# Designing a minibinder for the nitrite reductase subunit NirD

The target is bacterial NirD, the small subunit of nitrite reductase: MNVTTDNWMKVAAVADVPPLSGRVVRTKNGEIALFHAGDGNFYAIDNTCPHKGGPLSEGIVHDCRVTCPLHNWVLNLKTGEAQAPDEGKVATYQVKVEDGVVYLKLGGA

The starting design is a minibinder of 68 residues: QPLPIIIAKYNKYYKAYYGAVMFYDKNGKFIKKEEFFKTKKELKEFVKEMIKLIKENGIDKYKIQVYN

Predicted structure:
């Protein structure tokens, strides 16, 4: 028997997250940054930049990337990886949009 | 302090020009400004204004990432 428990948390209305903007989602396990990316999709990653801990939700979103405000590391929103030559990674989280509502999957870390 | 960064590009999904700036001002306060524009001319004017803002804060170096 294979029992799967999915924990989807409603985190925002699509209308409340402008294109190329970010939001902080506070969970029991820390802060997650939610982004409305340049391709029109939503992505979620840990809010803490792997370099020096800059808040990624406050960065500049461009294409499917975010530039951290602290030292300008660029993070790929799809993979959580820093753009070369920088080396680092943040956790990514599953996101779905249903009926104009954005959901984040909890329990991924 | 990190270098200020300016983003300037056309977003084909939203069919609009996007401009943004991000830096720490002379008092250490984080500044982020962003806007969509209908025309490239408006985007160019935004970039000029953001460079002026950076310089008004005593910063003489910055990065511009232009796509298109």
């Amino acid at each position: 028997m294979n029992v799967t428990t999915d924990n989807w948390m409603k985190v925002a209305a699509v209308a409340d997250v402008p294109p190329l903007s970010g939001r902080v989602v506070r969970t029991k396990n820390g802060e997650i940054a939610l982004f409305h990316a340049g391709d029109g999709n939503f992505y979620a990653i840990d809010n803490t930049c792997p370099h020096k801990g800059g808040p990624l939700s406050e960065g500049i979103v461009h294409d499917c990337r975010v530039t951290c405000p602290l030292h300008n590391w660029v993070l790929n929103l799809k993979t959580g990886e820093a753009q070369a030559p920088d080396e680092g990674k943040v956790a990514t989280y599953q996101v779905k949009v249903e009926d104009g509502v954005v959901y984040l999957k909890l329990g991924g870390a | 302090q990190p270098l200020p960064i300016i983003i300037a590009k056309y977003n084909k999904y939203y069919k609009a020009y996007y401009g943004a700036v991000m830096f720490y001002d002379k008092n250490g306060k984080f500044i982020k400004k962003e806007e969509f524009f209908k025309t490239k001319k408006e985007l160019k004017e935004f970039v000029k204004e953001m460079i002026k803002l950076i310089k008004e804060n005593g910063i003489d170096k910055y990065k511009i990432q232009v796509y298109n």

The site on NirD is made mostly of strands and loops. Pro19, Leu20, Ile60, Pro69 and Leu70 offer nonpolar surface, His62, Thr67 and Asn72 are polar, and Glu58, Asp39 and Asp63 are acidic. All structures and rankings here come from computer predictions, and none was measured at the bench.

Each variant is compared with its parent, the best design up to that point. The first parent is the starting design, which has no reliable predicted position on NirD.

1. What does K32V do in the binder's third strand? The variant ranks lower than the parent and is dropped. Valine swaps a long, positively charged side chain for a short, branched one that generally suits strands. Neither design docks reliably, so there are no contacts to explain the difference.

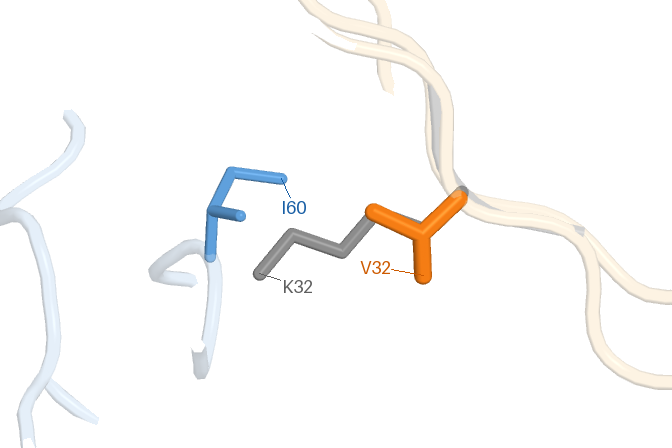
K32V near target Ile60, with the parent laid onto the variant's pose, the old side chain gray, the new one orange and target residues blue. These views use one predicted model apiece and draw its polar contacts as dashes; the discussion ignores those that don't recur across predictions.

2. How does a charge reversal at the same position, K32D, fare? It also ranks lower, and Lys32 stays. Aspartate is short and generally a poor strand former, which might contribute, but the binder's placement is too uncertain to blame any interaction.

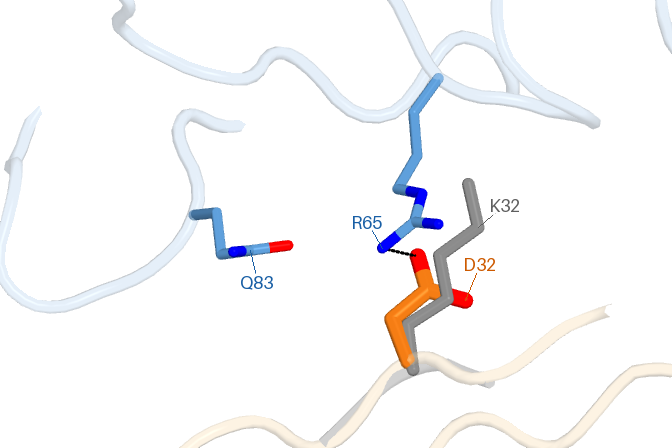
K32D with target Arg65 and Gln83, the parent superimposed on the variant's pose.

3. What happens with N11D in the binder's first strand? The design ranks lower, so the replacement is discarded. Aspartate keeps roughly the shape of asparagine while adding a negative charge. With no dependable pose before or after, the cause remains open.

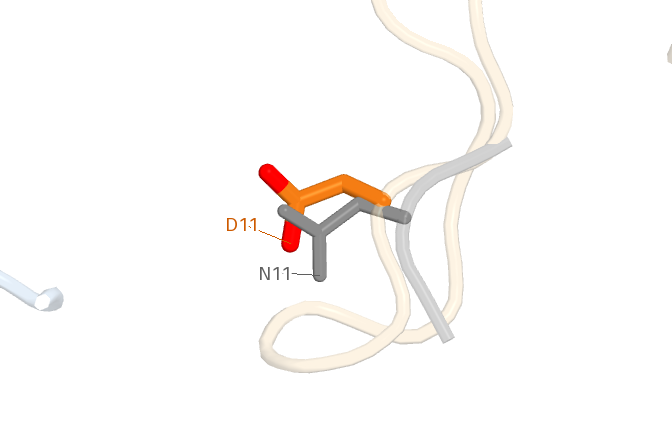
N11D, with the parent laid onto the variant's pose and no target residue near enough to draw.

4. Does Q65I, in the binder's fourth strand, change the ranking? It ranks below the parent. Exchanging a polar amide for a branched hydrocarbon still leaves the binder without a settled position, and no contact accounts for the loss.

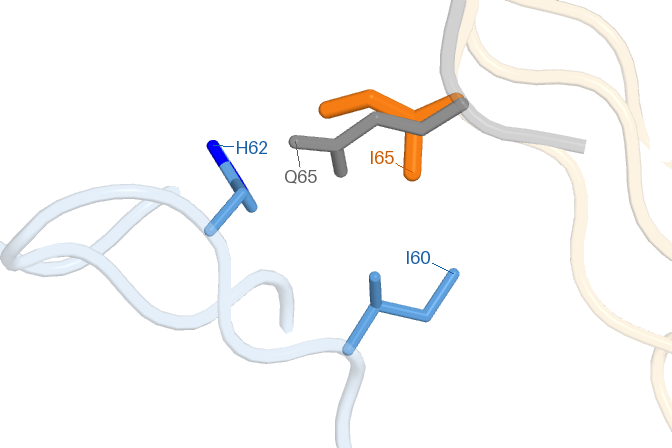
Q65I with target Ile60 and His62, the parent overlaid on the variant's pose.

5. What comes of the pair P2V/I5R? This variant ranks lower, and neither replacement is kept. One removes a rigid proline from the binder's opening loop, and the other puts a charge in its first strand. Docking remains uncertain, and their separate effects cannot be told apart.

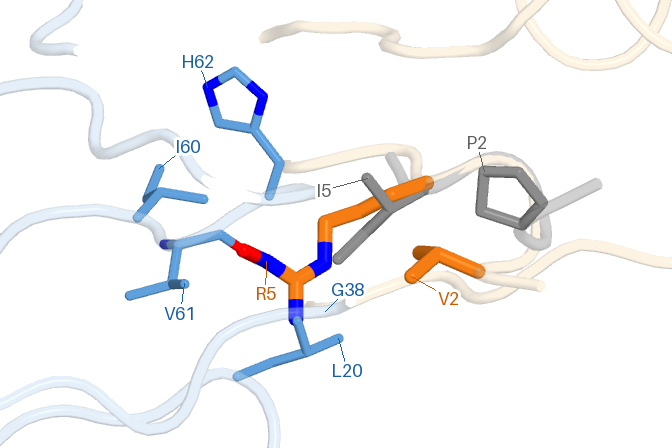
P2V/I5R with target Leu20, Gly38, Ile60, Val61 and His62, the parent laid onto the variant's pose.

6. Where does N11H, in the first strand, place the design? It ranks far higher and becomes the parent. The binder now has a well-defined predicted pose, in which its His11 rests against target Leu20 and Gly38 and hydrogen bonds to the backbone of target Asp63. Histidine combines a flat ring for packing with nitrogens for hydrogen bonding. That combination may explain why it anchors the binder where the smaller asparagine and aspartate do not.

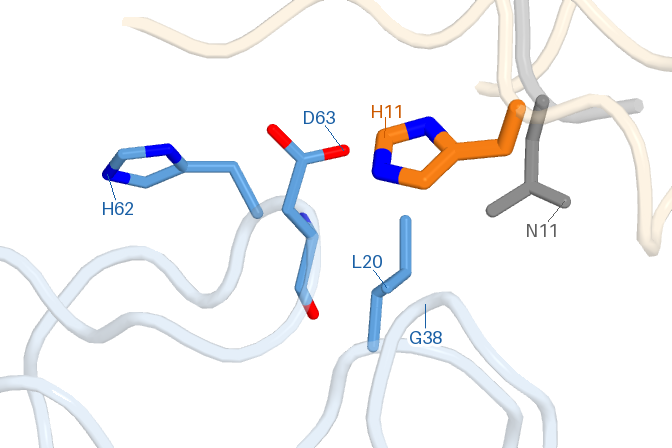
N11H among target Leu20, Gly38, His62 and Asp63.

7. With His11 in place, what is the effect of K9G/K32V in the first and third strands? The variant ranks far lower. In the parent, binder Lys9 lies against target Asp63 and forms a salt bridge with it, while binder Lys32 hydrogen bonds to the backbone of target Glu58 and Gly59. Neither glycine nor valine can supply those side-chain bonds, and the pose becomes unreliable. Either replacement, or both, could be responsible.

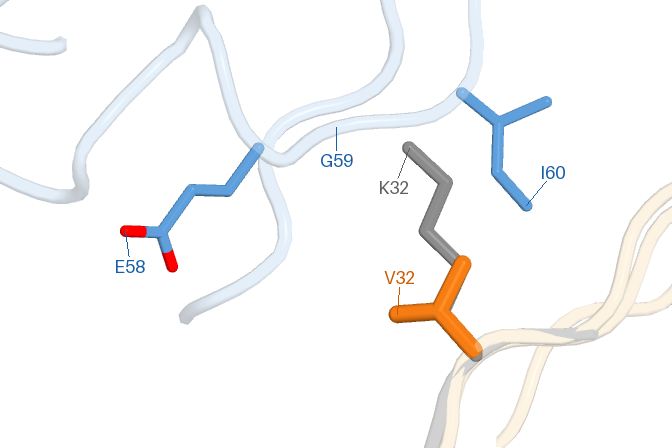
K32V from K9G/K32V, laid onto the parent's pose beside target Glu58, Gly59 and Ile60.

8. How does I5R/K32V compare, in the same two strands? It too ranks far lower, and the binder no longer docks convincingly. The parent's Ile5 packs against target Asn72, where a long, charged arginine may fit poorly. Valine again removes the amine of binder Lys32, however, so the loss cannot be assigned to arginine alone.

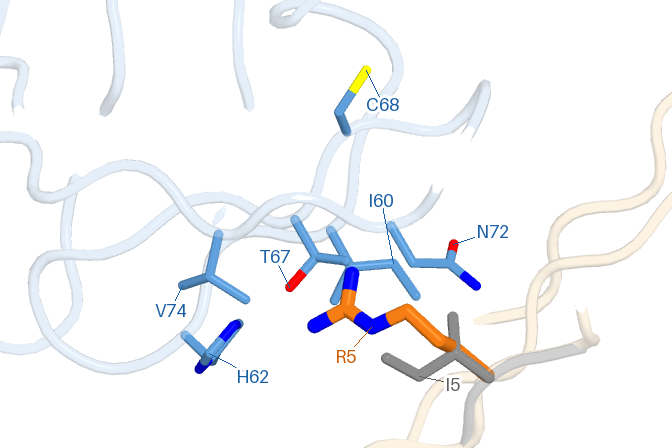
I5R from I5R/K32V, laid onto the parent's pose near target Ile60, His62, Thr67 and Asn72.

9. What does K32L do on its own? The design ranks far lower and loses its defined pose. Leucine retains hydrocarbon bulk, but its side chain cannot hydrogen bond to the backbone of target Glu58 and Gly59. This single replacement suggests that the amine at the tip of lysine matters.

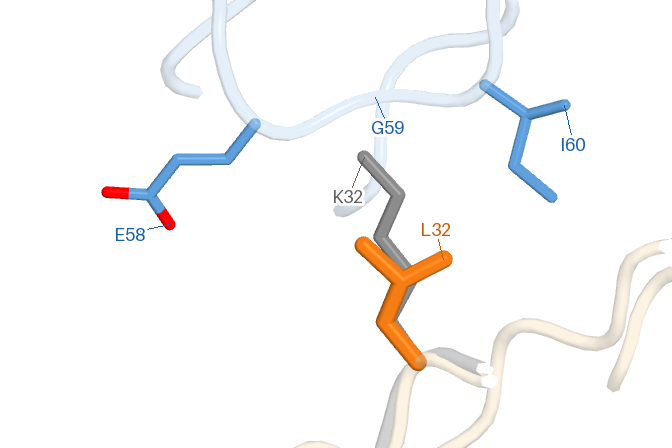
K32L superimposed on the parent's pose, with target Glu58, Gly59 and Ile60.

10. And what of K32E? Glutamate also ranks far lower, with no trustworthy placement. It cannot donate hydrogen bonds to backbone carbonyls as lysine does, and target Glu58 may repel it. A need for a long, positively charged donor would fit every replacement tried at binder position 32.

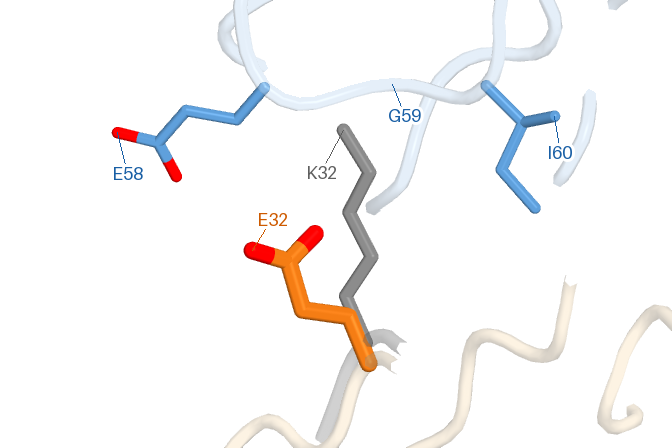
K32E laid onto the parent's pose next to target Glu58, Gly59 and Ile60.

11. How does V21A/D60E fare, with one replacement in the second strand and one in a loop? It ranks higher, and both pass into the new parent. Binder residue 21 only grazes target Ile60, whether it is valine or alanine. Binder residue 60 makes no lasting contact with NirD in either form. The contacts do not explain the gain, and neither replacement can take the credit alone.

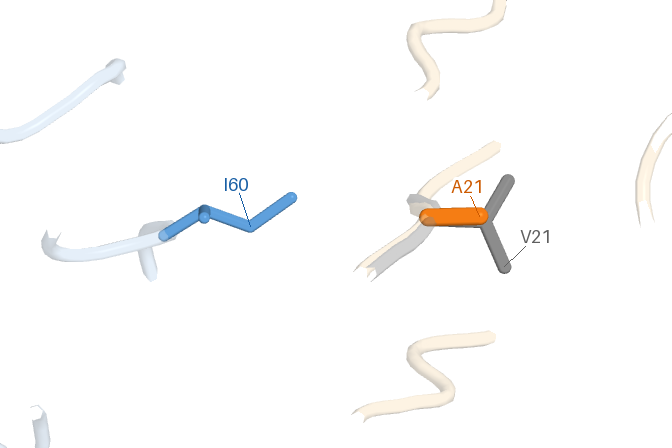
V21A from V21A/D60E, beside target Ile60.

12. What follows from F36V in the third strand? The variant ranks lower, so Phe36 is retained. The parent's phenylalanine covers target Pro19 and Leu20, whereas valine makes no consistent contact, probably because it is too short to reach this nonpolar patch. Binder Tyr18 picks up packing against target Ile60, but that apparently does not compensate.

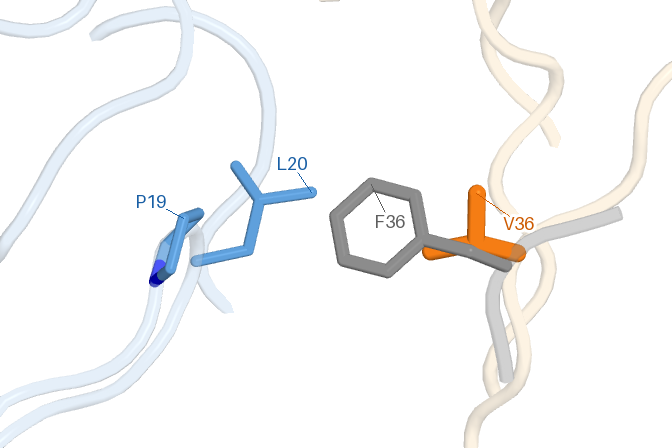
F36V with target Pro19 and Leu20.

13. What does K9Q do in the first strand? It ranks far higher and is carried forward. Binder Lys9 gives up its packing and salt bridge with target Asp63, and Gln9 hydrogen bonds to target His62 instead. The binder's opening loop also gains contacts: the backbone of Gln1 hydrogen bonds to target His71, while Leu3 forms a backbone-to-backbone hydrogen bond with target Leu70 and packs against target Asn72. The shorter, neutral glutamine may let the binder settle so that this loop engages. A salt bridge, then, is not always the most favorable option.

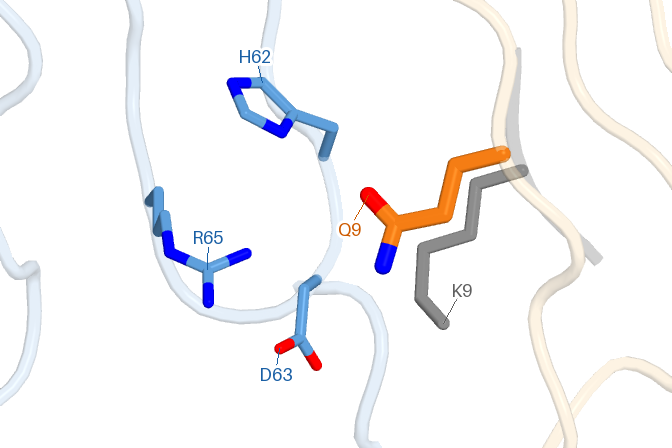
K9Q with target His62, Asp63 and Arg65.

14. How does the design respond to Y14N/Y18V, in a loop and the second strand? It ranks far lower. The parent's Tyr14 lies against target Pro19, Leu20 and Gly38 and hydrogen bonds to the backbone of target Ala37, while Asn14 merely brushes Pro19. Binder Val18 keeps the contact that Tyr18 has with target Leu20. Nearby, binder His11 loses its packing against target His62 and its bond to the Asp63 backbone, although binder Gln9 gains packing against His62 and a hydrogen bond to the backbone of target Val61. Losing the Tyr14 ring looks the likelier cause, but neither replacement is tested alone.

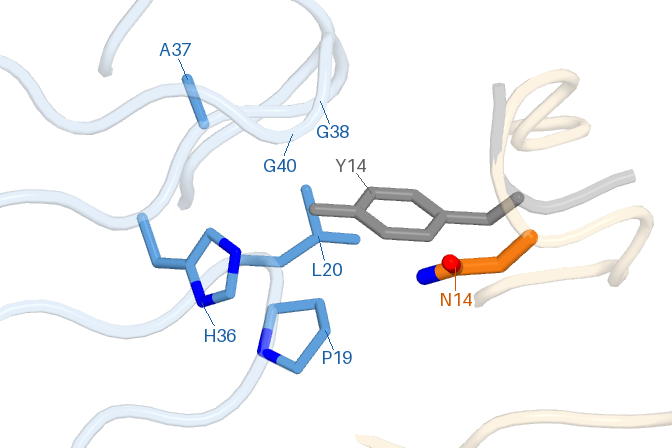
Y14N from Y14N/Y18V, with target Pro19, Leu20, Ala37 and Gly38 among the residues drawn.

15. What is the effect of P4G in the opening loop? The variant ranks about level with the parent, which is kept. Proline and glycine both make only glancing contact with target Asn72, and binder Lys63 gains packing against that residue. The side chain at position 4 seems to contribute little to the interface.

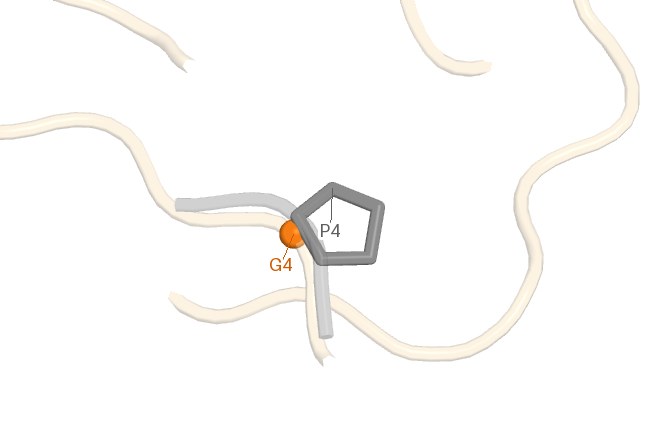
P4G, with no target residue close enough to be shown.

16. Where does A20L, in the second strand, rank? It falls far lower and is rejected. Binder Ala20 sits against target Ile60, and with leucine there the binder has no dependable pose. Both side chains are nonpolar, so size is the probable problem: leucine may crowd a space that fits a methyl group.

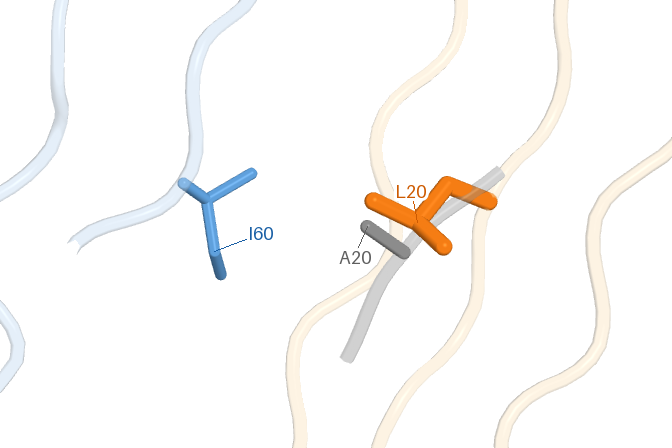
A20L beside target Ile60.

The best design overall is variant 13, which carries K9Q/N11H/V21A/D60E, ranks far higher than the start and has a confidently predicted interface. Its sequence is: QPLPIIIAQYHKYYKAYYGAAMFYDKNGKFIKKEEFFKTKKELKEFVKEMIKLIKENGIEKYKIQVYN

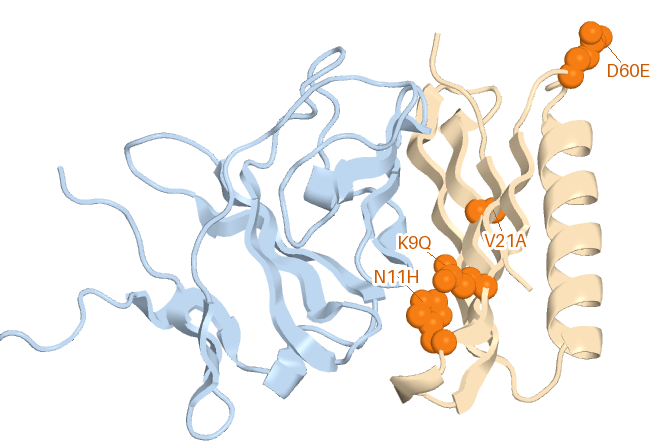
The whole final complex, with NirD pale blue, the binder pale orange and the side chains changed by K9Q/N11H/V21A/D60E as orange spheres.

The predictions favor a binder that covers NirD's nonpolar patches and places hydrogen bonds around them. The clearest support from single replacements is for histidine at binder position 11, which packs against target Leu20, Gly38 and His62 and bonds to the Asp63 backbone; neutral glutamine at 9, which bonds to target His62; and lysine at 32, which reaches the backbone of target Gly59. Over target Pro19 and Leu20, the predictions favor aromatic rings, namely binder Phe36 and probably Tyr14. Against target Ile60, they favor the small Ala20.

The modelled interface also includes the backbone of binder Gln1 and Leu3 along target Leu70 to Asn72, and binder Ile5, Ile7, Met22, Tyr24 and Phe30 across the surface around target Ile60, Thr67, Pro69 and Leu70, although none of these is tested singly. For stronger predicted binding, avoid nonpolar or acidic residues at binder position 32, aspartate at 11, extra bulk at 20, and shrinking Phe36 or the Tyr14 and Tyr18 pair.